Substitutions in a minibinder against a MarR family regulator

Our target is a MarR family transcriptional regulator from Eubacteriales. The site we are looking at brings together the end of a helix, the loop that follows it, neighboring strands and the start of another helix.

Here is the target: MMRQPYQLNKLISIIHRHGQRFFDRELFEGVKSGQQFFLVRIYENQGISMQELAGLGYFDKGTVTRAVQQLIDKEYILKETDAKDRRLCHLYTTPKALPQVEEVYEVGRHWNEILMDGLTEQEKEQAAKLLGKMAENAYQSIKNKKVY

And here is our starting design, a minibinder of 70 residues: MEELEKLAAEFQKKYGLSEKNAKSLAKGYLFLREVHKSINGDESSLSKKQEENLEKAAELWAKEYKKQEQ

The two are predicted to dock like this:
């Protein structure tokens, strides 16, 4: 059977790539596409570890480490060593990051409006539910681990 | 709002911040609390760990604001 009827990978890739371009175009130079995911996730989960952060977005450790370091270099994130386990670090946003977080939220709201154009309220709710289920399925198939 | 003004005064005294920065810290802290509650669900309260993490965040933010005032 051809994969043509469901072409989910193609559609997801189109949405993702155009979303990245949209965020890169609309955000100020403080945060690049990809970095906005990590910045906002840390903001929403103050004190999160590197491992926990990787689990939220299903990213490998190397990708997370590089993105977090870039955010630290821009002074958006502080890294604090755990009091009991020196190998464990906790991430916090700084006050400098707040305008960037707010901008990411606003740009993200606009992107969601674009994606949802022409959908009923019921269809919007179903889209979020179905995409959430698919994201969970993808994570389970590859990582086979619980996320934080 | 009454909670914001009370918290800003507490932060100003506790951390020795300017009135402006104490208010900014209080606003940011209250917003962080609401964001963390929404992660748990509509009617969820903050966990003890979340409370500890947010208190640490407030301390770190106060420290950053204090550096800006020097």
């Amino acid at each position: 059977m051809m994969r043509q009827p469901y072409q989910l990978n193609k559609l997801i890739s189109i949405i993702h790539r155009h979303g990245q371009r949209f965020f890169d175009r609309e955000l100020f130079e403080g945060v690049k596409s990809g970095q906005q995911f990590f910045l906002v996730r840390i903001y929403e989960n103050q004190g999160i570890s590197m491992q926990e952060l990787a689990g939220l977005g299903y990213f490998d450790k190397g990708t997370v480490t590089r993105a977090v370091q870039q955010l630290i270099d821009k002074e958006y994130i502080l890294k604090e060593t755990d009091a009991k386990d020196r190998r464990l670090c906790h991430l916090y946003t700084t006050p400098k990051a707040l305008p960037q977080v707010e901008e990411v939220y606003e740009v993200g709201r606009h992107w969601n409006e674009i994606l949802m154009d022409g959908l009923t309220e019921q269809e919007k709710e179903q889209a979020a539910k179905l995409l959430g289920k698919m994201a969970e399925n993808a994570y389970q198939s590859i990582k086979n681990k619980k996320v934080y | 709002m009454e909670e914001l003004e009370k918290l800003a005064a507490e932060f100003q005294k506790k951390y020795g911040l300017s009135e402006k920065n104490a208010k900014s810290l209080a606003k940011g802290y209250l917003f962080l609390r609401e964001v963390h509650k929404s992660i748990n669900g509509d009617e969820s309260s903050l966990s003890k760990k979340q409370e500890e993490n947010l208190e640490k965040a407030a301390e770190l933010w106060a420290k950053e604001y204090k550096k800006q005032e020097q």

Every structure and binding effect we discuss is computed, and none is measured.

At the outset, the binder's second helix lies against target Tyr43, Glu44 and Gln46, while its third runs from target Gln46 across the strands to Pro95. Each variant is made from the best design so far, the incumbent, and compared with it.

1. We begin with p.Leu32Phe + p.Ala57Arg. Binder Leu32 rests against target Tyr43 and Gln46, and Ala57 against Gln46 and Tyr92. Taken together, the substitutions are predicted to disfavor binding strongly. No reliable binding arrangement emerges. Both side chains grow, so crowding near target Gln46 is plausible, though we cannot blame either one alone.

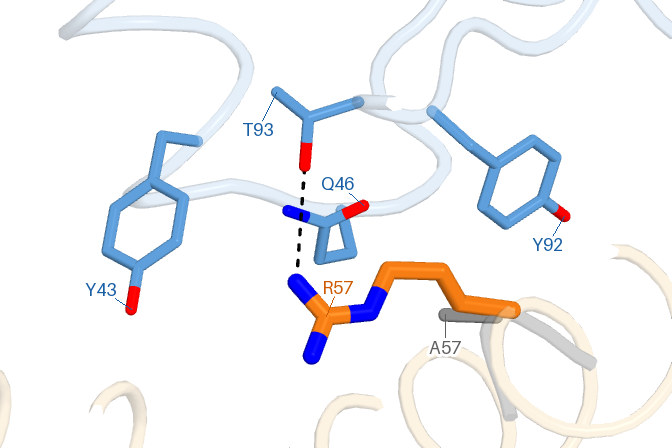
Here is p.Ala57Arg near target Tyr43, Gln46 and Tyr92, with the old side chain gray, the new one orange and target residues blue. In every panel, a dashed line is a polar contact in that particular model; only those that persist from model to model count as bonds in the text.

2. Next comes p.Leu60Trp + p.Trp61Val, in the third helix. Leu60 touches target Leu78, Glu80 and Tyr92; Trp61 lies along target Thr93, Thr94 and Pro95 and hydrogen-bonds to the Thr93 backbone. Assuming the binder acquires both, we expect a far less stable complex. The binder cannot be placed with confidence, perhaps because bulk is added against the strands while the neighboring ring is removed.

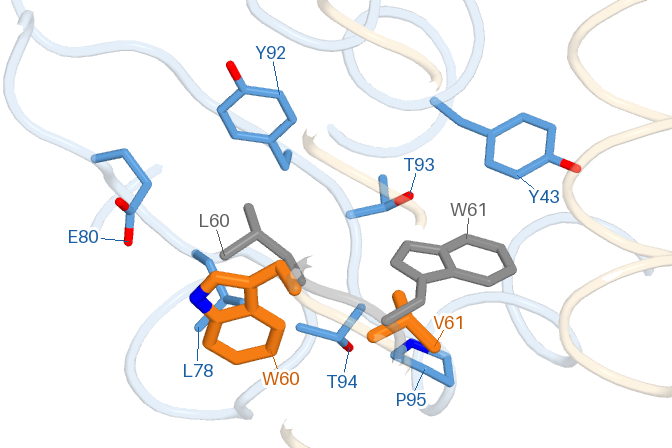
We see p.Leu60Trp + p.Trp61Val laid onto the incumbent's pose, near target Leu78, Tyr92 and Pro95.

3. We make a single change, p.Trp61Phe, replacing the ring that bonds to target Thr93. The predicted outcome for binding is a steep decline. Again there is no dependable pose to inspect. Phenylalanine is smaller and lacks tryptophan's ring NH, which suggests that being aromatic is not enough here.

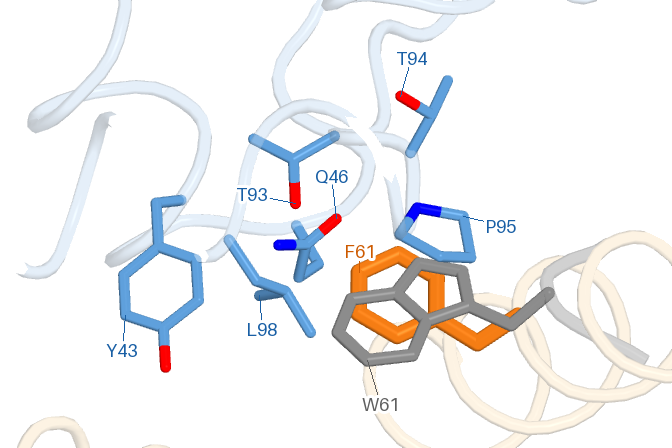
This is p.Trp61Phe beside target Thr93, Thr94 and Pro95.

4. Now consider p.Tyr65Pro, late in the third helix, where the tyrosine leans on target Pro95. Carrying it, the binder forms a modelled interaction far weaker than the incumbent's. Its placement becomes uncertain. Proline has no backbone NH to donate, so it probably disturbs the helix as well as removing the aromatic contact.

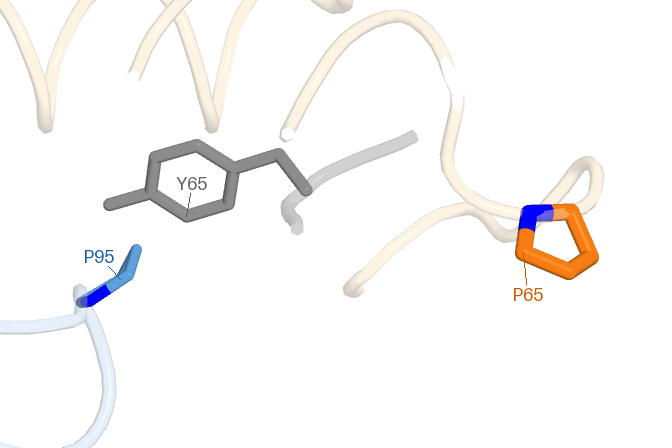
Here p.Tyr65Pro is laid onto the incumbent's pose beside target Pro95.

5. At that same contact with target Pro95, we try p.Tyr65Phe. Predicted binding by this variant trails the incumbent's. The ring still meets Pro95, although binder Trp61 stops packing against target Thr93. The hydroxyl seems to matter, but the contacts do not tell us why.

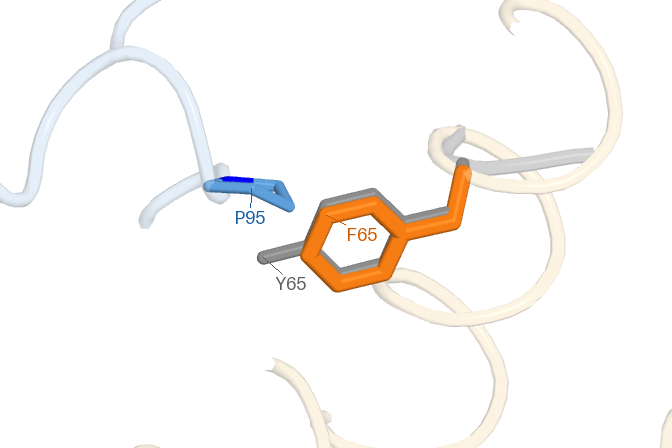
We see p.Tyr65Phe next to target Pro95.

6. With p.Trp61Ser, a small polar side chain replaces the ring spanning target Thr93 to Pro95. Taken on its own, it appears in the model to disfavor binding. Serine reaches only Pro95, and binder His36 lets go of target Gln46, while binder Phe31 and Leu32 gain contacts. Those gains apparently cannot replace tryptophan's surface and hydrogen bond. Why serine costs less than phenylalanine is unclear.

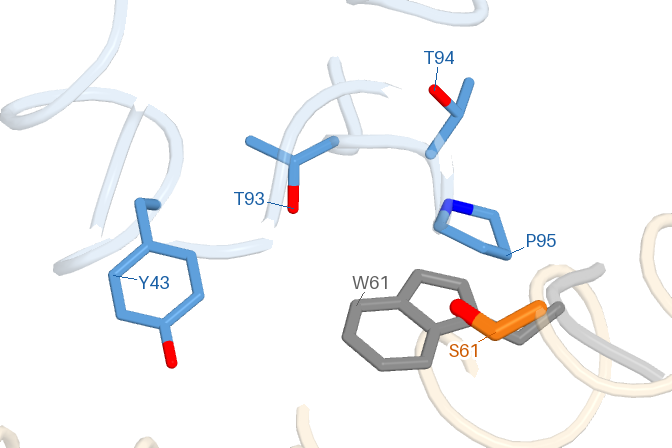
This is p.Trp61Ser among target Tyr43, Thr93, Thr94 and Pro95.

7. We move to the second helix for p.Val35Lys, where valine touches target Glu44. Assuming the binder acquires the lysine, the complex is expected to be less stable. A salt bridge to Glu44 does form, but binder His36 loses its packing there and its hold on target Gln46. An exposed charge pair may be worth less than the contacts it displaces.

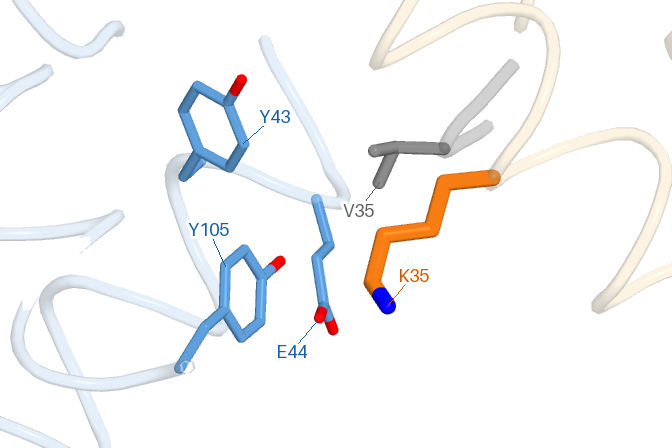
Here is p.Val35Lys with target Tyr43, Glu44 and Tyr105.

8. Our next change is p.His36Tyr + p.Trp61Phe. His36 hydrogen-bonds to the target backbone at Glu44 and Gln46, and Trp61 at Thr93. The computed outcome for binding is a decline. The binder shifts toward target Glu102 and Tyr105; Tyr36 keeps the bond to Glu44, and Phe61 covers Thr93 to Pro95. The missing bonds to Gln46 and Thr93 are a likely cost, although Tyr36 seems to soften the effect of p.Trp61Phe alone.

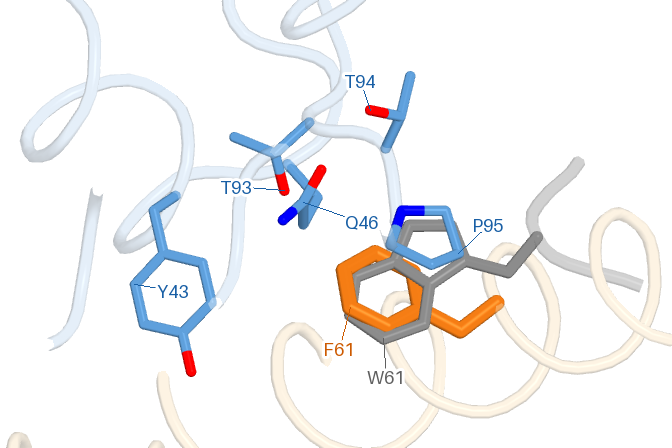
We see the p.Trp61Phe substitution near target Thr93, Thr94 and Pro95.

9. Now take p.Ile39Trp + p.Asn53His. Ile39 touches target Glu44, while Asn53 sits against target Gln46 and Gly47, bonding to the Gln46 backbone. Carrying both, the binder is predicted to interact much more weakly than the incumbent. Trp39 reaches target Arg41, Asn45 and Leu56, and His53 bonds to target Tyr92 instead, but binder Lys56 and Leu60 lose their packing on target Glu80. The larger residues may unseat the third helix.

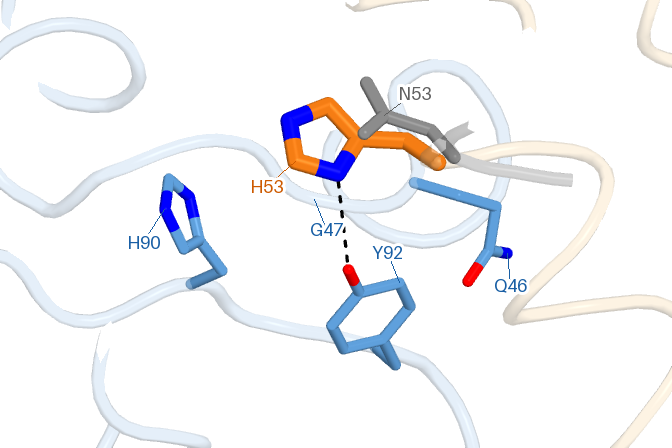
This is p.Asn53His among target Gln46, Gly47, His90 and Tyr92.

10. In p.Leu32Gly + p.Ile39Ala, we trim the leucine on target Tyr43 and Gln46 and the isoleucine on Glu44. Modelled binding falls behind the incumbent's. Gly32 makes a backbone hydrogen bond to Tyr43, but Ala39 finds no lasting partner, and several third-helix contacts disappear. Lost packing or a more flexible helix could be responsible; the pair does not separate them.

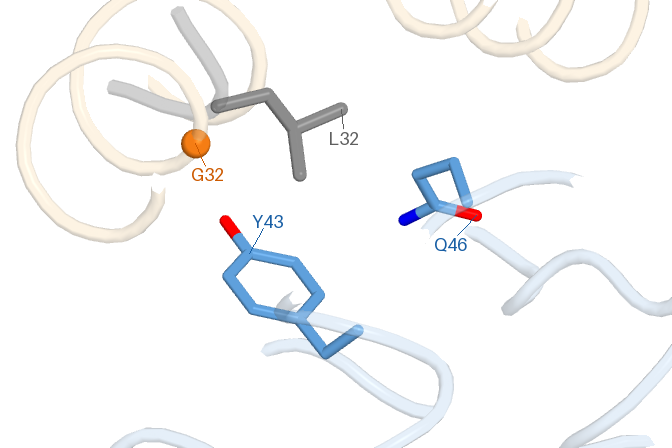
Here is p.Leu32Gly beside target Tyr43 and Gln46.

11. We return to the tyrosine on target Pro95 with p.Tyr65Thr. By itself, this substitution is predicted to disfavor binding. Threonine only grazes Pro95, and binder Val35 and His36 lose contacts with target Glu44 and Gln46, respectively. A short, branched side chain probably cannot cover the proline as tyrosine does.

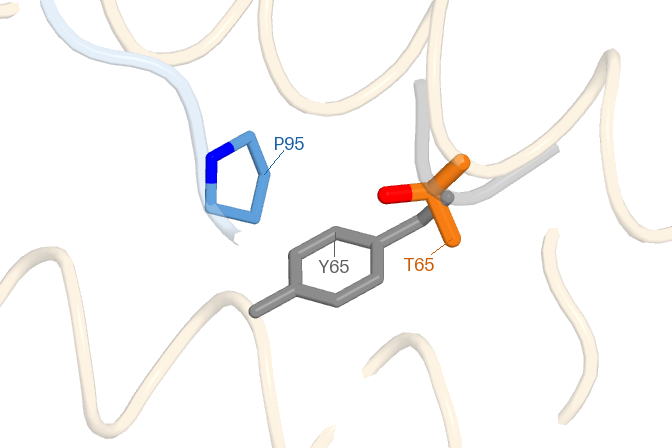
We see p.Tyr65Thr next to target Pro95.

12. Next is p.Leu60Ser, at the leucine lying across target Leu78, Glu80 and Tyr92. Assuming the binder acquires it, we expect a more stable complex, and this variant becomes the incumbent. Serine touches only Tyr92, and the pose shifts. Binder Phe31 gains target Glu102 and Tyr105, and the Leu32 backbone bonds to target Tyr43, while some contacts with Glu44 and Gln46 go. Less bulk against the strands may let the binder settle onto the target's helices.

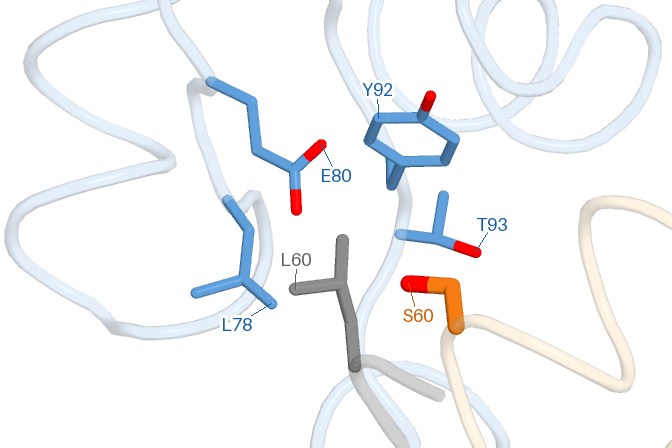
This is p.Leu60Ser facing target Leu78, Glu80 and Tyr92.

13. With Ser60 carried forward, we make the change p.Lys63Arg, at a third-helix lysine with no consistent target contact. The predicted outcome for binding is essentially no change, so the incumbent stays. Arginine forms a salt bridge with target Glu80, but competition from water and the cost of ordering a long side chain may cancel the benefit.

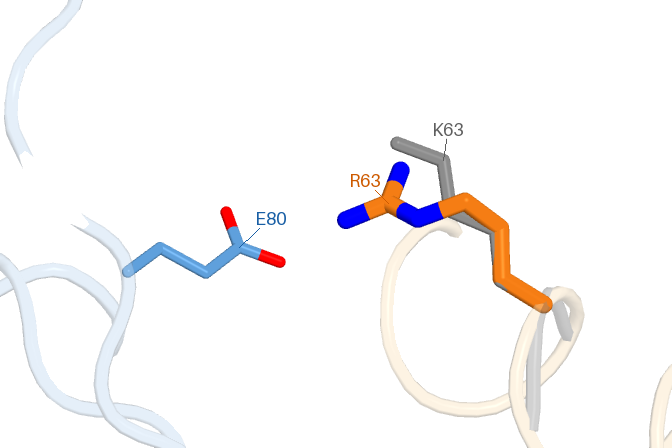
Here is p.Lys63Arg with target Glu80.

14. Consider p.Leu32Phe + p.Trp61Leu. In the incumbent, Leu32 touches and bonds to target Tyr43, while Trp61 contacts target Tyr43, Thr94 and Pro95 and bonds to Thr93. Carrying the pair, the binder forms a far weaker predicted interaction. No trustworthy pose is found. Leucine cannot supply tryptophan's hydrogen bond, which fits our earlier results, though Phe32 may contribute too.

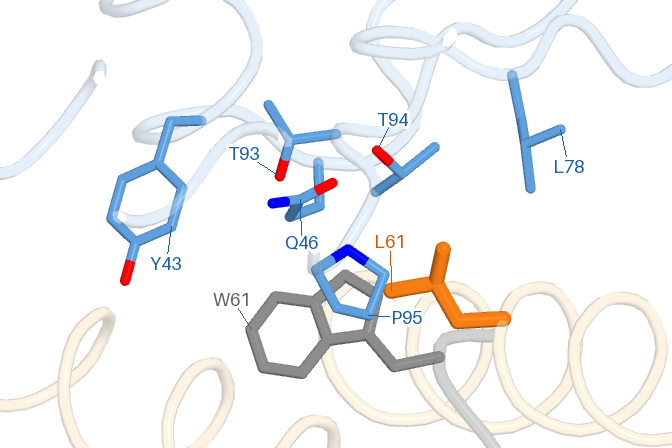
We see p.Trp61Leu near target Tyr43, Thr93 and Pro95.

15. With p.Val35Ile, we add one carbon to a side chain that now touches target Tyr43 and Tyr105. Computed binding resembles the incumbent's, and we keep valine. Isoleucine retains only the Tyr105 contact, so this position seems to tolerate a similar hydrophobic residue without profiting from its size.

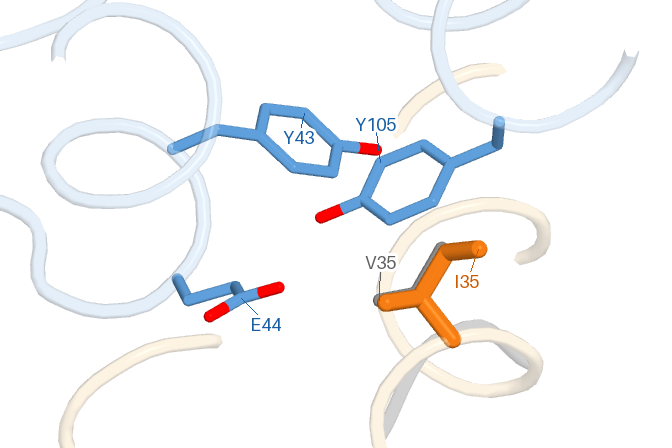
This is p.Val35Ile among target Tyr43, Glu44 and Tyr105.

16. Now we try p.Gly28Asn + p.Ala57Gly. Gly28, in the second helix, just brushes target Tyr43 and Leu98, and Ala57 rests on target Gln46. Taken together, they are predicted to favor binding, and both join the incumbent. Asn28 hydrogen-bonds to Tyr43 through backbone and side chain and packs against Leu98, which binder Phe31 now reaches too. Gly57 hardly meets Gln46. Asparagine may fill a gap while glycine makes room, but neither is tested alone.

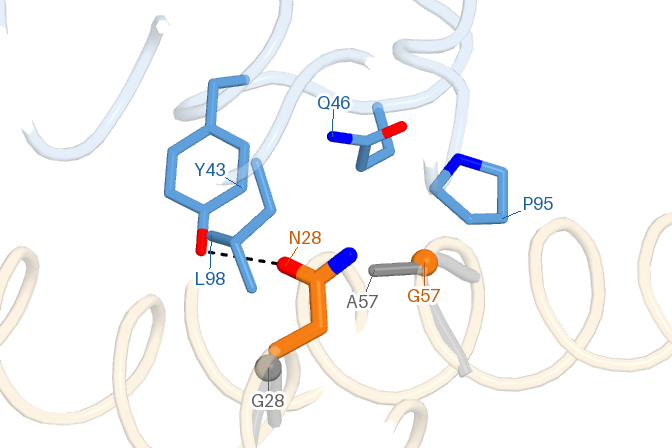
Here is p.Gly28Asn + p.Ala57Gly with target Tyr43, Gln46 and Leu98.

17. We turn to p.Glu64Met, where the third-helix glutamate lies against target Leu78 and Pro95. Assuming the binder acquires methionine, the modelled complex is about as stable as before, so glutamate stays. Methionine keeps both contacts and adds target Thr94. Reach may count for more than charge here.

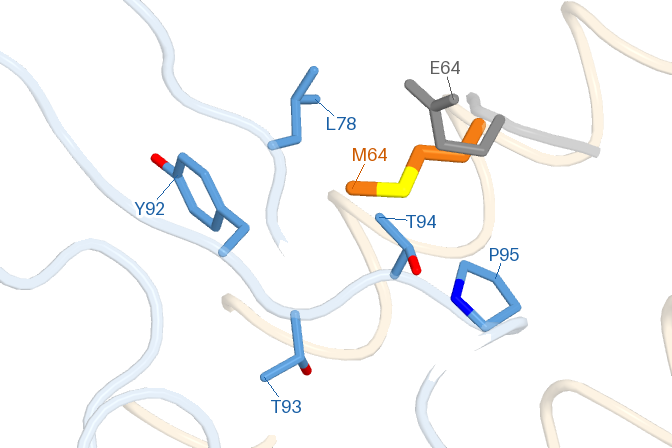
We see p.Glu64Met beside target Leu78, Thr94 and Pro95.

18. We make the change p.Glu64Asp + p.Tyr65Phe. Both original residues touch target Pro95, and Glu64 also touches target Leu78. The predicted outcome for binding is a large decline. Both replacements still meet Pro95, and binder Phe31 gains target Val101, but the shorter aspartate loses Leu78. That loss may add to the cost we saw for p.Tyr65Phe in the starting design.

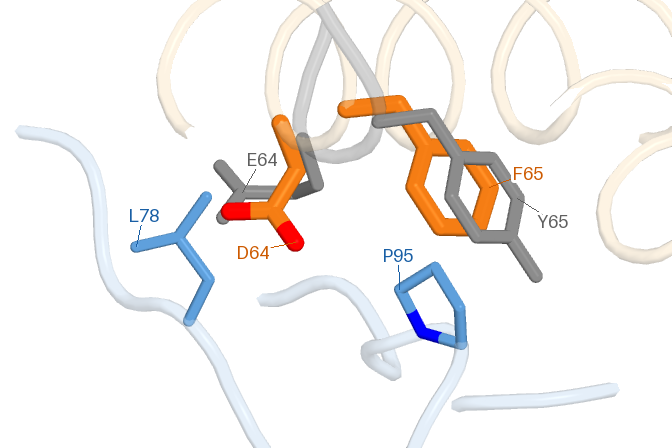
This is p.Glu64Asp + p.Tyr65Phe near target Leu78 and Pro95.

19. We revisit p.Lys63Arg on the present incumbent, where the lysine still has no regular target partner. Predicted binding by this variant is much like the incumbent's, and lysine stays. This time arginine only skims target Glu80, which suggests a position at the margin of the interface.

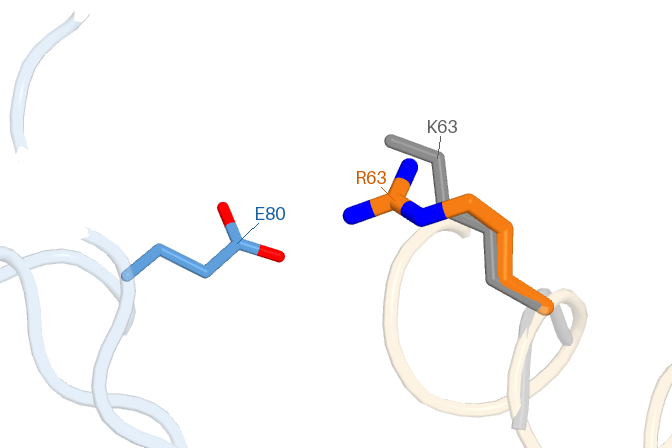
Here p.Lys63Arg appears beside target Glu80.

Our best design, then, is variant 16, which carries p.Gly28Asn + p.Ala57Gly + p.Leu60Ser. It is predicted to bind far better than the starting design, and its interface is modelled with confidence.

Here is its sequence: MEELEKLAAEFQKKYGLSEKNAKSLAKNYLFLREVHKSINGDESSLSKKQEENLEKGAESWAKEYKKQEQ

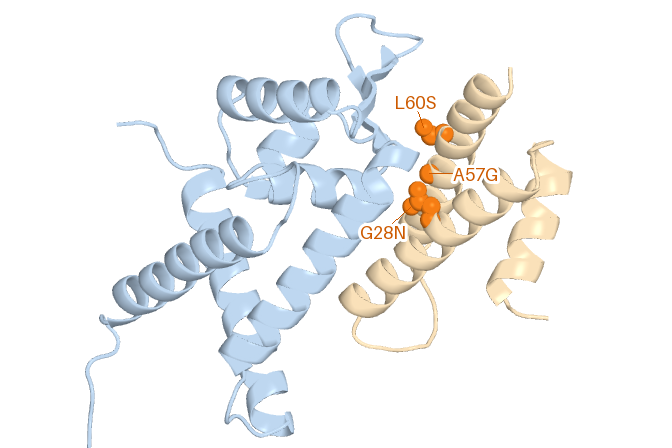
The whole final complex shows the target in pale blue, the binder in pale orange and the side chains that differ from the start as orange spheres.

So what does this target want from a binder? On the binder's third helix, the predictions favor tryptophan at 61, whose broad ring covers target Thr94 and Pro95 while bonding to the Thr93 backbone. Beside it they favor tyrosine at 65, on target Pro95, and a side chain at 64 long enough to reach target Leu78. Binder Asn53 supplies hydrogen bonds to the target backbone at Glu44 and Gln46. In between, they favor small residues: serine at 60 and, at least alongside Asn28, glycine at 57.

On the second helix, the favored design surrounds target Tyr43 with polar Asn28, aromatic Phe31 and aliphatic Leu32, with Phe31 extending to target Leu98, Glu102 and Tyr105. A modest hydrophobic residue suits position 35, and binder His36 and Ile39 lie against target Glu44.

The predictions argue against replacing Trp61 or Tyr65, even conservatively, and, more tentatively, against extra bulk at 32, 39, 53 and 57, which we see only in paired substitutions. Added salt bridges to target Glu44 or Glu80 bring no predicted gain. What they favor is a close fit, with hydrogen bonds to the target's backbone and Tyr43.